The target is an HDIG domain-containing protein from Bacillota.

Target sequence: MERAANLLNLDSGIKEDLNIKDEVLKVLNGTVDVLITISSLIDSYTTNHQQRVSQLACAIAEKLGLPEHRIEGIKIGSLLHDIGKIAIPNHILSKYGAISEHEFGIIKCHPQNGYKILSKIKFPWPVHKMVLQHHERLDGTGYPVGLLGEDILFEAKIIAVADVVEAISSHRPYRSSLGMDTAIQEISDNSGTLYDETIVKACIRLILEDKFKFTT

Starting minibinder: MEEDEDEELIEEIEELEREVERRLKDDEDLRRLFEEAMQAAKSGQVSDAGEKFKKFLDALKDGGYSQELLELIFELLIKIQSLWFRLFRRSQ

Predicted starting complex, target first:
Amino acid sequence: MERAANLLNLDSGIKEDLNIKDEVLKVLNGTVDVLITISSLIDSYTTNHQQRVSQLACAIAEKLGLPEHRIEGIKIGSLLHDIGKIAIPNHILSKYGAISEHEFGIIKCHPQNGYKILSKIKFPWPVHKMVLQHHERLDGTGYPVGLLGEDILFEAKIIAVADVVEAISSHRPYRSSLGMDTAIQEISDNSGTLYDETIVKACIRLILEDKFKFTT
Amino acid sequence: MEEDEDEELIEEIEELEREVERRLKDDEDLRRLFEEAMQAAKSGQVSDAGEKFKKFLDALKDGGYSQELLELIFELLIKIQSLWFRLFRRSQ
């Protein structure tokens, strides 16, 4: 193995090892690319699910005017939100039709599994918390913890809305596609109770006014 | 002290590499793709390693895999990332 960072004795107080910071970001991006690929192998449903969720989540974040750094974190968190499914048997993940309460209880572990996995990686964004919390709901009826809205990371609230919209508007192994109109109805009806009102408003405007469409 | 930690990390990487290779034993194409990815990773070629791991994982997707194999590959990648950060943060 080569030592790529053969740095001479740098006594600069500038922290301006500019090339070193660029290389750190390159390592991080390379790690993320591989993790995204692993995540797509786990989800036998489609490789497009995480990309569509990320597309919508990033569009919502842009509509809300979030800084570019936070949008990049949302991109990564949404692409990896289902990585915890690696610990779920494939016959449960791929099952068509009704799943038992026990089987659903196993599926509900994927946010915690993803949190455990991603906590081993040093991210400049709270990606592990985004993944942990993306099934939490404002009124505390979500999982895995049952957090109330003020305790849910804002990025996780964005991913939650994007994930719900993609799931309702698309076909999934245990849930039929119900179309975009049904998705809009769900997030509208539960705005301020399950989903953040500001995020819901931005999402609906993207779909109805800006004519957002999934590209995959 | 830091050299001892790097040596331990390299040994851990190589043990995981062998464990993955044992699980690929009957598929020469998968073994070749994995070996190319590992060689790039050990050489500190971060972008090249990422591309080669993607090729390996795409081929693995087509050929079938166990959940245990994916967990080994994930643990291996965590260790490789740790090594890359140590190499880039240090001046030795």
């Amino acid at each position: 193995m080569e030592r790529a960072a053969n740095l001479l004795n740098l006594d600069s107080g500038i922290k301006e090892d500019l090339n070193i910071k660029d290389e750190v970001l390159k390592v991080l991006n390379g790690t993320v690319d591989v993790l995204i690929t692993i995540s797509s192998l786990i989800d036998s449903y489609t490789t497009n699910h995480q990309q569509r969720v990320s597309q919508l989540a990033c569009a919502i974040a842009e509509k809300l005017g979030l800084p570019e750094h936070r949008i990049e974190g949302i991109k990564i968190g949404s692409l990896l939100h289902d990585i915890g499914k690696i610990a779920i048997p494939n016959h449960i993940l791929s099952k068509y039709g009704a799943i038992s309460e026990h089987e659903f209880g196993i599926i509900k572990c994927h946010p915690q599994n993803g949190y455990k996995i991603l906590s081993k990686i040093k991210f400049p964004w709270p990606v592990h918390k985004m993944v942990l919390q993306h099934h939490e709901r404002l009124d505390g009826t979500g999982y895995p913890v049952g957090l109330l809205g003020e305790d849910i990371l804002f990025e996780a609230k964005i991913i939650a809305v994007a994930d719900v919209v993609e799931a309702i508007s698309s076909h999934r192994p245990y849930r039929s596609s119900l179309g975009m109109d049904t998705a809009i109805q769900e997030i509208s009806d539960n705005s301020g109770t399950l989903y953040d009102e500001t995020i819901v408003k931005a999402c609906i405007r993207l779909i109805l006014e800006d004519k957002f469409k999934f590209t995959t | 002290m830091e050299e001892d930690e790097d040596e331990e990390l390299i040994e851990e990487i190589e043990e995981l590499e062998r464990e993955v290779e044992r699980r690929l034993k009957d598929d020469e194409d998968l073994r070749r793709l994995f070996e190319e990815a590992m060689q790039a990773a050990k050489s500190g070629q971060v972008s090249d390693a990422g591309e080669k791991f993607k090729k390996f994982l795409d081929a693995l997707k087509d050929g079938g895999y166990s959940q245990e194999l994916l967990e080994l590959i994930f643990e291996l990648l965590i260790k490789i990332q740790s090594l890359w950060f140590r190499l880039f943060r240090r001046s030795q």

Every structure here, and every gain, loss or lack of change, is a computational estimate rather than a measurement.

## Round 1

What happens when the binder gets glutamine in place of Lys61, lysine in place of Tyr65, methionine in place of Leu87 and proline in place of Phe88? Lys61 and Tyr65 touch the target's Leu41, with Tyr65 also hydrogen-bonding to its backbone. Phe88 meets the target's Glu23 and Val27, while Leu87 has no regular partner.

The variant ranks lower than the starting design and cannot be placed reliably on the target. Proline may disrupt helix 4, but no single substitution can be blamed.

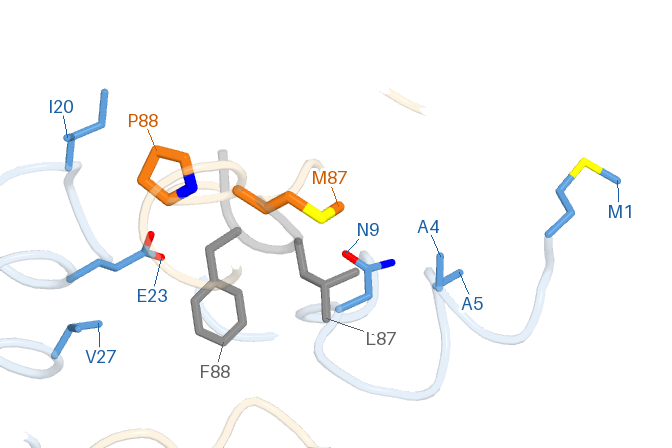
Proline in place of Phe88 and methionine in place of Leu87, near the target's Ile20, Glu23 and Val27, with old side chains gray, new ones orange and target residues blue. Each close-up shows one of several predicted models, with close polar atoms joined by dashes; the description keeps to bonds found in a majority of the models.

## Round 2

How does the binder fare with glycine in place of Tyr65 and lysine in place of Arg90? Tyr65 reaches from a loop to the target's Leu41; Arg90, in helix 4, makes no consistent contact.

It underperforms in silico, and its binding mode is uncertain. Glycine may give up packing and loosen the loop, though its effect is not isolated.

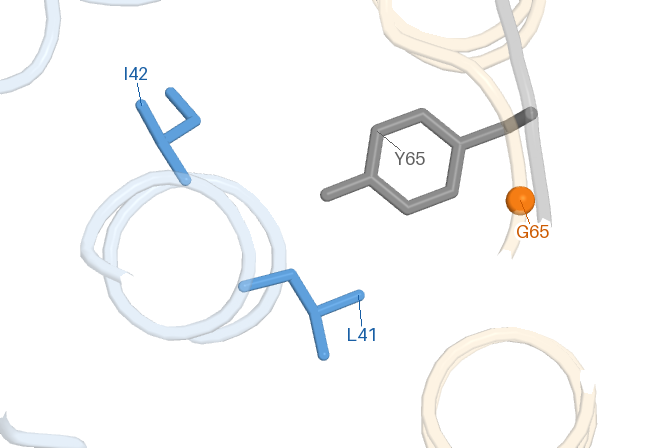
Glycine in place of Tyr65, with the target's Leu41 and Ile42.

## Round 3

What follows from isoleucine in place of Leu24, glutamate in place of Ser43, methionine in place of Lys54 and arginine in place of Lys61? The first two, in helices 1 and 2, lack steady contacts. In helix 3, Lys54 grazes the target's Thr37 and Lys61 rests on its Leu41.

The combination is predicted to be damaging. With no dependable model of the complex, the cause remains open.

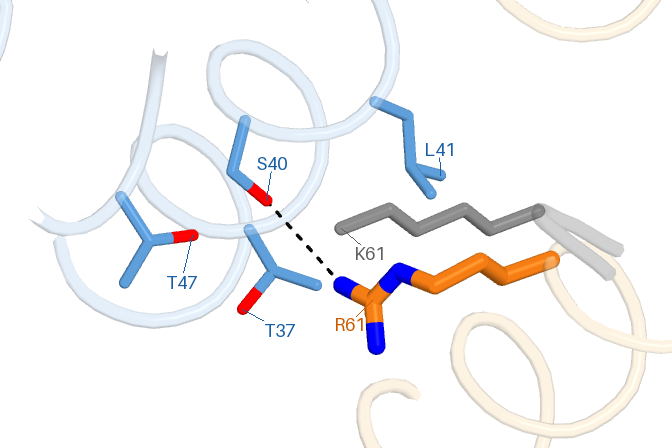
Arginine in place of Lys61, with the target's Thr37, Ser40 and Leu41.

## Round 4

What is the effect of leucine in place of Gly44 and methionine in place of Glu75? Gly44 is a loop residue without a regular partner, and Glu75 in helix 4 forms a salt bridge with the target's Lys120.

This pair ranks lower, leaving the binder's placement unclear. Methionine cannot form the salt bridge, and leucine may strain a loop suited to glycine; either could matter.

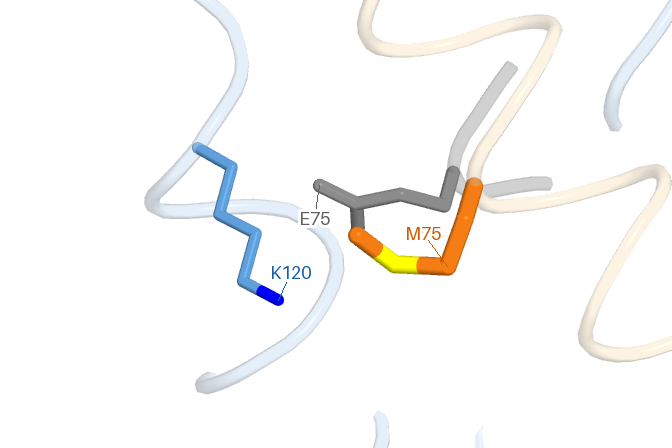
Methionine in place of Glu75, with the target's Lys120.

## Round 5

What about phenylalanine in place of Lys61 and glutamine in place of Leu83? Lys61 lies against the target's Leu41, whereas Leu83 in helix 4 has no lasting target contact.

Together they are predicted to destabilize the complex, and no convincing arrangement emerges. The ring may fit poorly, or Leu83 may support the binder's own fold.

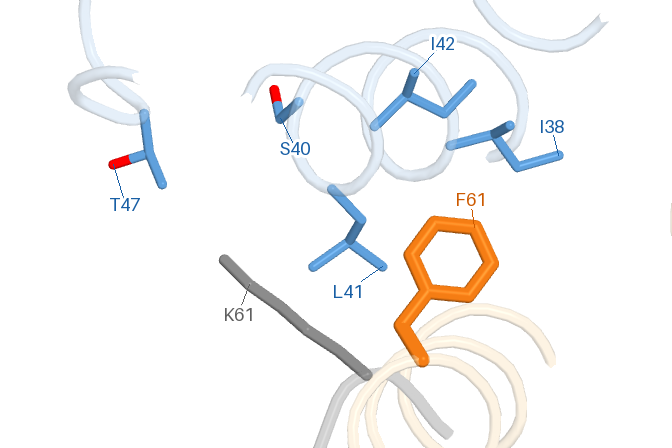
Phenylalanine in place of Lys61, with the target's Ser40, Leu41 and Ile42.

## Round 6

What does phenylalanine in place of Glu71 do? This helix 4 glutamate leans on the target's Ile86.

The substitution is predicted to be tolerated, ranking about level with the starting design, and is not kept. The ring touches the target's Ile86 and Ala87, so there seems to be room here but little reward for extra nonpolar contact.

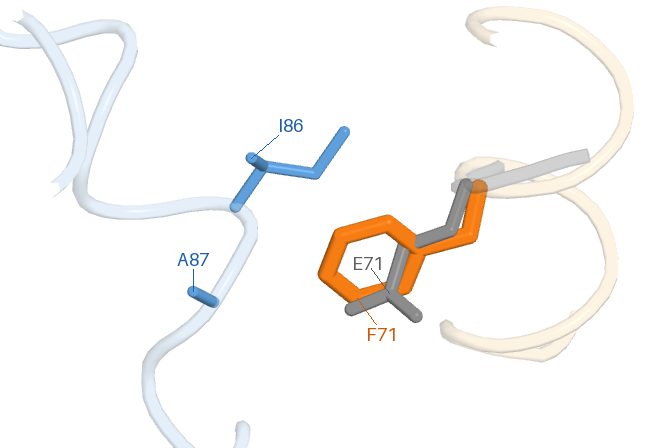
Phenylalanine in place of Glu71, with the target's Ile86 and Ala87.

## Round 7

How does helix 3 respond to phenylalanine in place of Leu57 and glutamate in place of Lys61? Leu57 nestles against the target's Thr37, Ile38 and Leu41, and Lys61 shares that Leu41.

The design underperforms in silico, without a well-defined docking position. Crowding at 57 and charge reversal at 61 are both plausible causes.

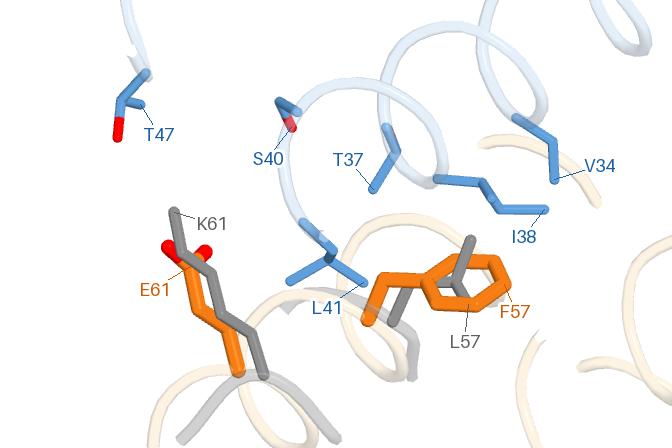
Phenylalanine in place of Leu57 and glutamate in place of Lys61, with the target's Thr37, Ile38 and Leu41.

## Round 8

What does glutamate in place of Ser43 do on its own? The serine, in helix 2, has no consistent contact with the target.

The variant ranks lower and its complex is poorly determined. Interface contacts do not explain this, but the substitution could account for the loss in round 3, which also contains it.

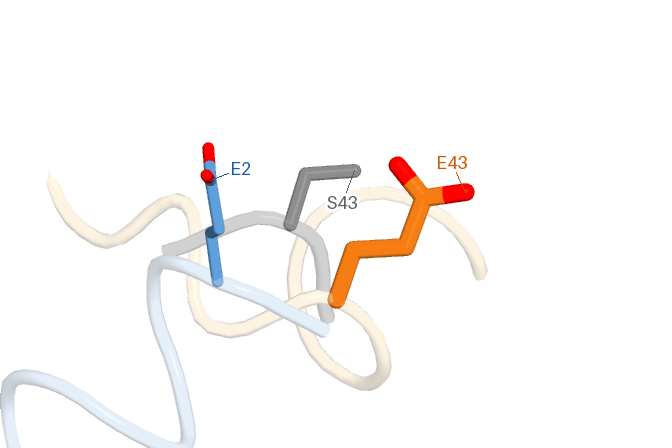
Glutamate in place of Ser43, with the target's Glu2.

## Round 9

What comes of glycine in place of Ser43, valine in place of Leu70, lysine in place of Glu71 and lysine in place of Phe74? Ser43 has no steady partner. In helix 4, Leu70 touches the target's Leu41 and Ile86, Glu71 its Ile86, and Phe74 its Leu35 and Ile117.

The set is predicted to be damaging, and no trustworthy binding mode appears. Placing a charge among the nonpolar neighbors of position 74 is probably costly, although the other substitutions may contribute.

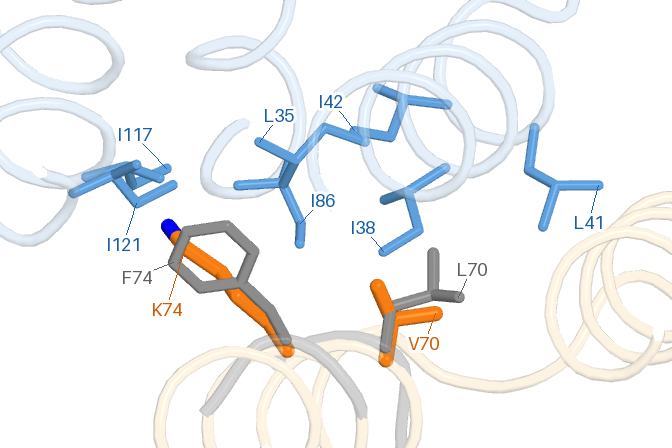
Lysine in place of Phe74 and valine in place of Leu70, overlaid on the earlier design's pose, with the target's Leu35, Ile38, Leu41, Ile86 and Ile117.

## Round 10

How does asparagine in place of Leu87 compare? The leucine sits late in helix 4 with no regular target partner.

The ranking is essentially unchanged, and the substitution is not kept. Asparagine finds no partner either, which probably explains the indifference. Elsewhere, the binder's Phe74 picks up the target's Ile86, while its Val46 loses the target's Lys26.

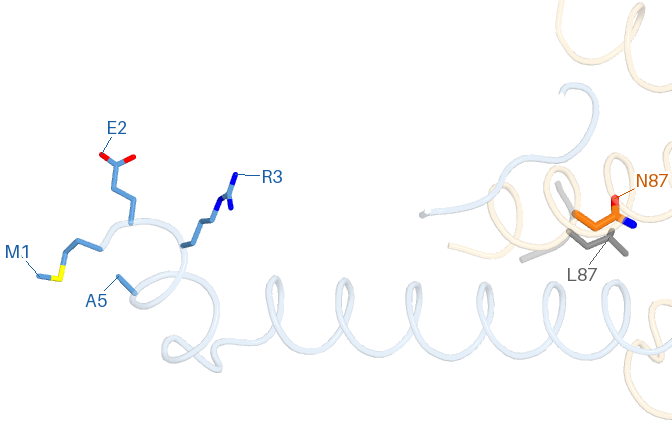
Asparagine in place of Leu87, with the target's Met1, Glu2, Arg3 and Ala5.

## Round 11

What happens with leucine in place of Val46? This helix 3 valine contacts the target's Lys26 and Val27.

Leucine is predicted to destabilize the complex, whose geometry becomes uncertain. The longer side chain may not fit where the compact valine does. The starting design remains the best design so far.

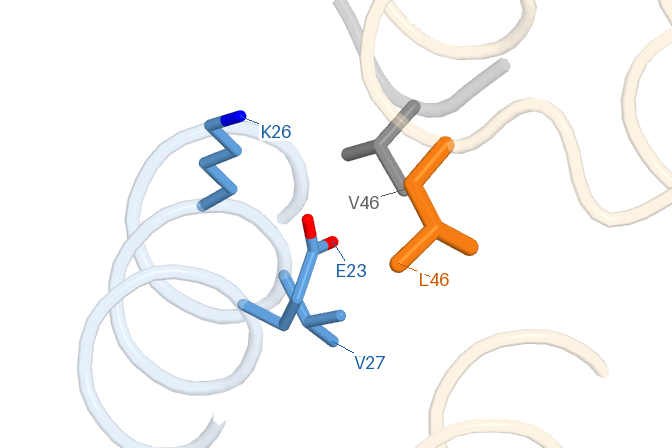
Leucine in place of Val46, with the target's Glu23, Lys26 and Val27.

## Round 12

What is the result of leucine in place of Phe74? The ring projects from helix 4 onto the target's Leu35 and Ile117.

This variant outperforms the start in silico by a wide margin and becomes the best design so far. Leu74 meets the target's Ile38, Ile86 and Ile117. The binder's Leu70 also gains the target's Ile42, and its Gln67 hydrogen-bonds to the backbone of the target's Asn90. A smaller, still nonpolar side chain probably lets the helix settle better among the isoleucines.

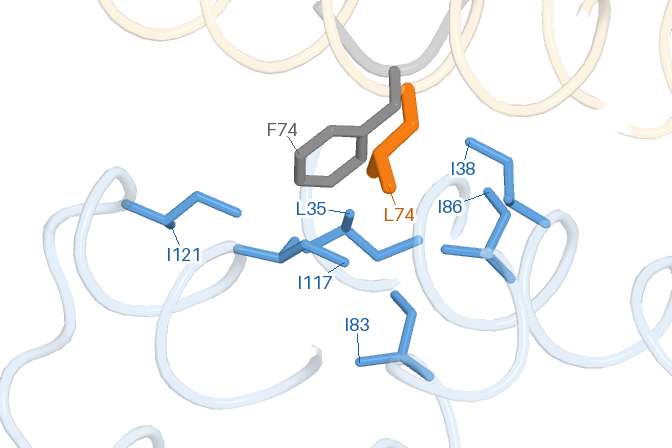
Leucine in place of Phe74, with the target's Leu35, Ile38, Ile86 and Ile117.

## Round 13

With Leu74 carried forward, what do lysine in place of Gln81 and tryptophan in place of Phe85 bring? Both old residues, in helix 4, touch the target's Val27, and Gln81 also meets its Thr31.

The pair ranks far lower than the best design so far and yields no reliable complex. A partly buried charge at 81 or excess bulk at 85 could be responsible.

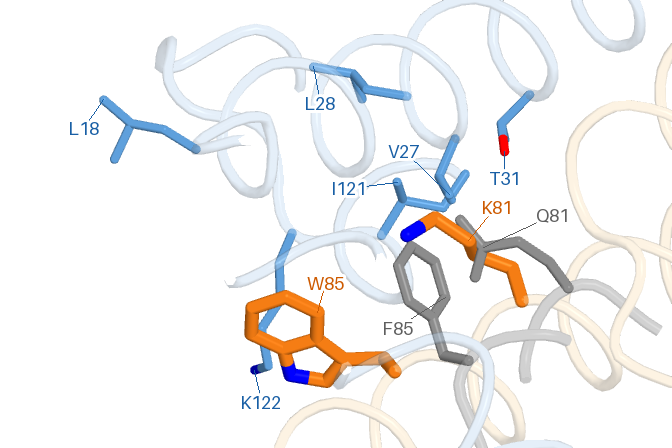
Lysine in place of Gln81 and tryptophan in place of Phe85, with the target's Val27, Thr31, Ile121 and Lys122.

## Round 14

How does the Leu74 design fare with arginine in place of Lys61 and glutamine in place of Glu71? Lys61 rests on the target's Leu41, and Glu71 on its Ile86.

The pair is predicted to be advantageous, and both substitutions join the best design so far. Each keeps its packing and adds a hydrogen bond: Arg61 to the target's Ser40, and Gln71 to the backbone of its Ile86. Arginine reaches farther than lysine, and glutamine can donate a hydrogen bond where charged glutamate cannot. Either or both may explain the gain.

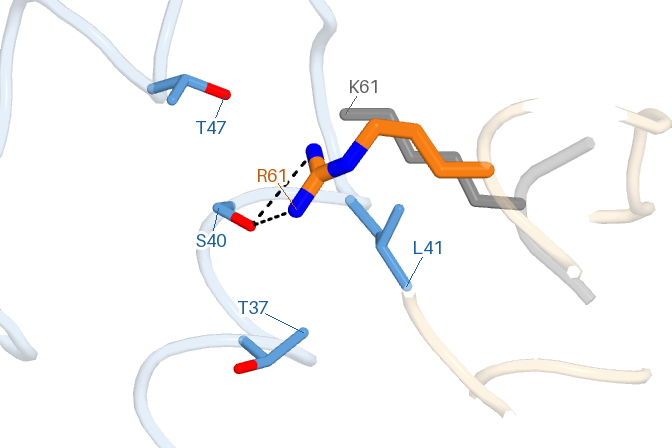
Arginine in place of Lys61, with the target's Thr37, Ser40 and Leu41.

## Round 15

What does histidine in place of Phe53 change? This helix 3 ring lies on the target's Val34.

It is predicted to be severely damaging. His53 still touches Val34, but a smaller, polar ring probably suits that nonpolar surface poorly and may weaken the binder's core. Other contacts shift too: the binder's Val46 and Gln92 gain the target's Lys26 and Ile20, respectively, while its Phe85 and Phe88 lose the target's Lys122 and Lys26.

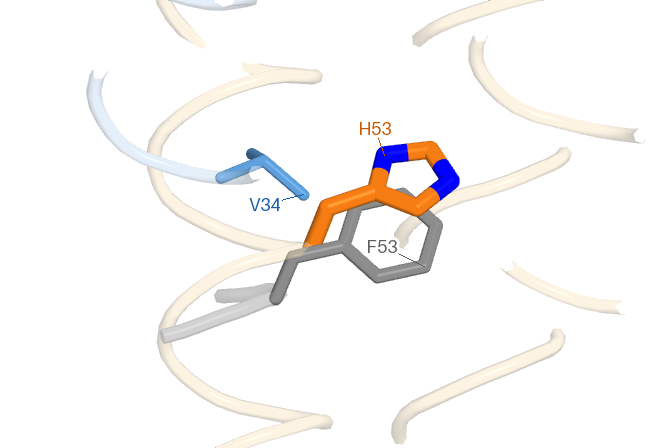
Histidine in place of Phe53, with the target's Val34.

## Round 16

What follows from alanine in place of Gly50, leucine in place of Ile78, histidine in place of Gln81 and valine in place of Phe85? Gly50 in helix 3 only brushes the target's Gly30 and Val34. In helix 4, Ile78 touches the target's Lys120, Gln81 its Val27 and Ile121, and Phe85 its Glu23, Val24, Val27 and Lys122.

The variant ranks higher, and all four substitutions enter the best design so far. Ala50 sits against the target's Gly30, and Leu78 against its Ile121. His81 contacts the target's Ile121 and Thr31, hydrogen-bonding to the latter. Val85 just skims the target's Val27, and the binder's Phe88 no longer reaches the target's Lys26. A closer fit around Gly30, Thr31 and Ile121 may outweigh the lost contacts, but the credit cannot be divided.

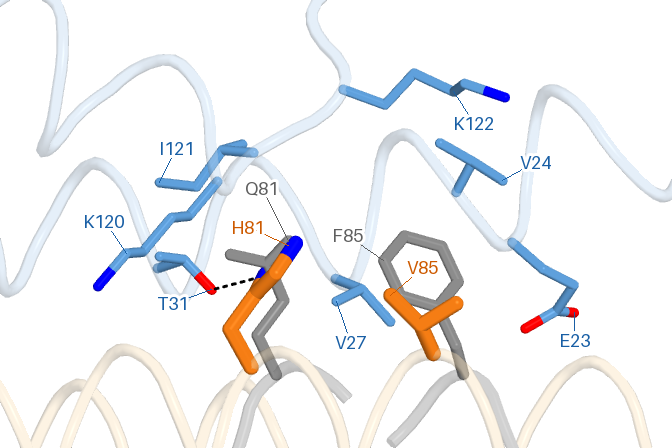
Histidine in place of Gln81 and valine in place of Phe85, with the target's Val27, Thr31, Ile121 and Lys122.

## Round 17

What happens with histidine in place of Tyr65? The loop tyrosine lies against the target's Leu41 and hydrogen-bonds to its backbone.

Histidine is predicted to be tolerated, with no clear gain or loss, so tyrosine stays. His65 keeps the packing without the hydrogen bond, and the binder's Leu60 now touches the target's Leu41 too. The bond appears dispensable as long as that leucine stays covered.

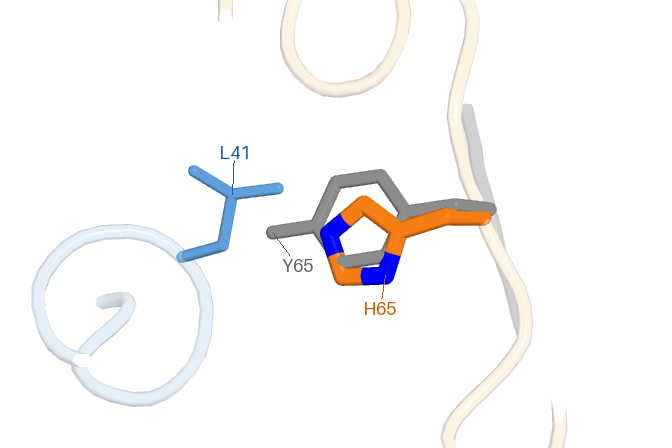
Histidine in place of Tyr65, with the target's Leu41.

## What the predictions favor

The best design overall comes from round 16. It carries Ala50, Arg61, Gln71, Leu74, Leu78, His81 and Val85, ranks far higher than the start, and has a confidently predicted interface.

Final minibinder: MEEDEDEELIEEIEELEREVERRLKDDEDLRRLFEEAMQAAKSGQVSDAAEKFKKFLDALRDGGYSQELLQLILELLLKIHSLWVRLFRRSQ

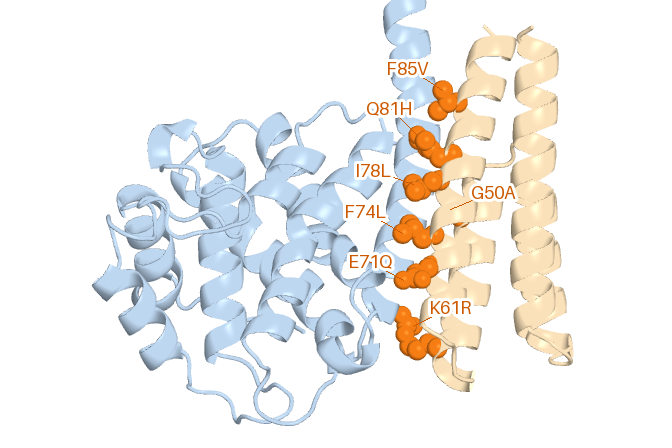
The whole final complex, with the target pale blue, the binder pale orange and side chains that differ from the start as orange spheres.

Binder helices 3 and 4 carry the interface, covering the target's helix from Glu23 to Ile42 along with its Ile86, Ile117 and Ile121. The predictions favor well-fitted nonpolar side chains at the center. The clearest evidence is for leucine over phenylalanine at binder position 74, phenylalanine over histidine at 53, and valine over leucine at 46. The binder's Ala50, Leu57, Leu70, Ile73, Leu77, Leu78, Trp84 and Phe88 complete this surface, though none is tested alone.

Around that surface, the models favor hydrogen-bonding side chains: binder Arg61 for the target's Ser40, Gln67 and Gln71 for the backbone around its Ile86, and His81 for its Thr31. Either tyrosine or histidine at binder position 65 can cover the target's Leu41, and position 87 accepts leucine or asparagine.

The predictions argue against extra length at binder position 46, a polar ring at 53 and glutamate at 43. More tentatively, since these appear only in combinations, they discourage lysine at 74 or 81, greater bulk at 57 or 85, glycine at 65, proline at 88, and removal of the salt bridge between the binder's Glu75 and the target's Lys120.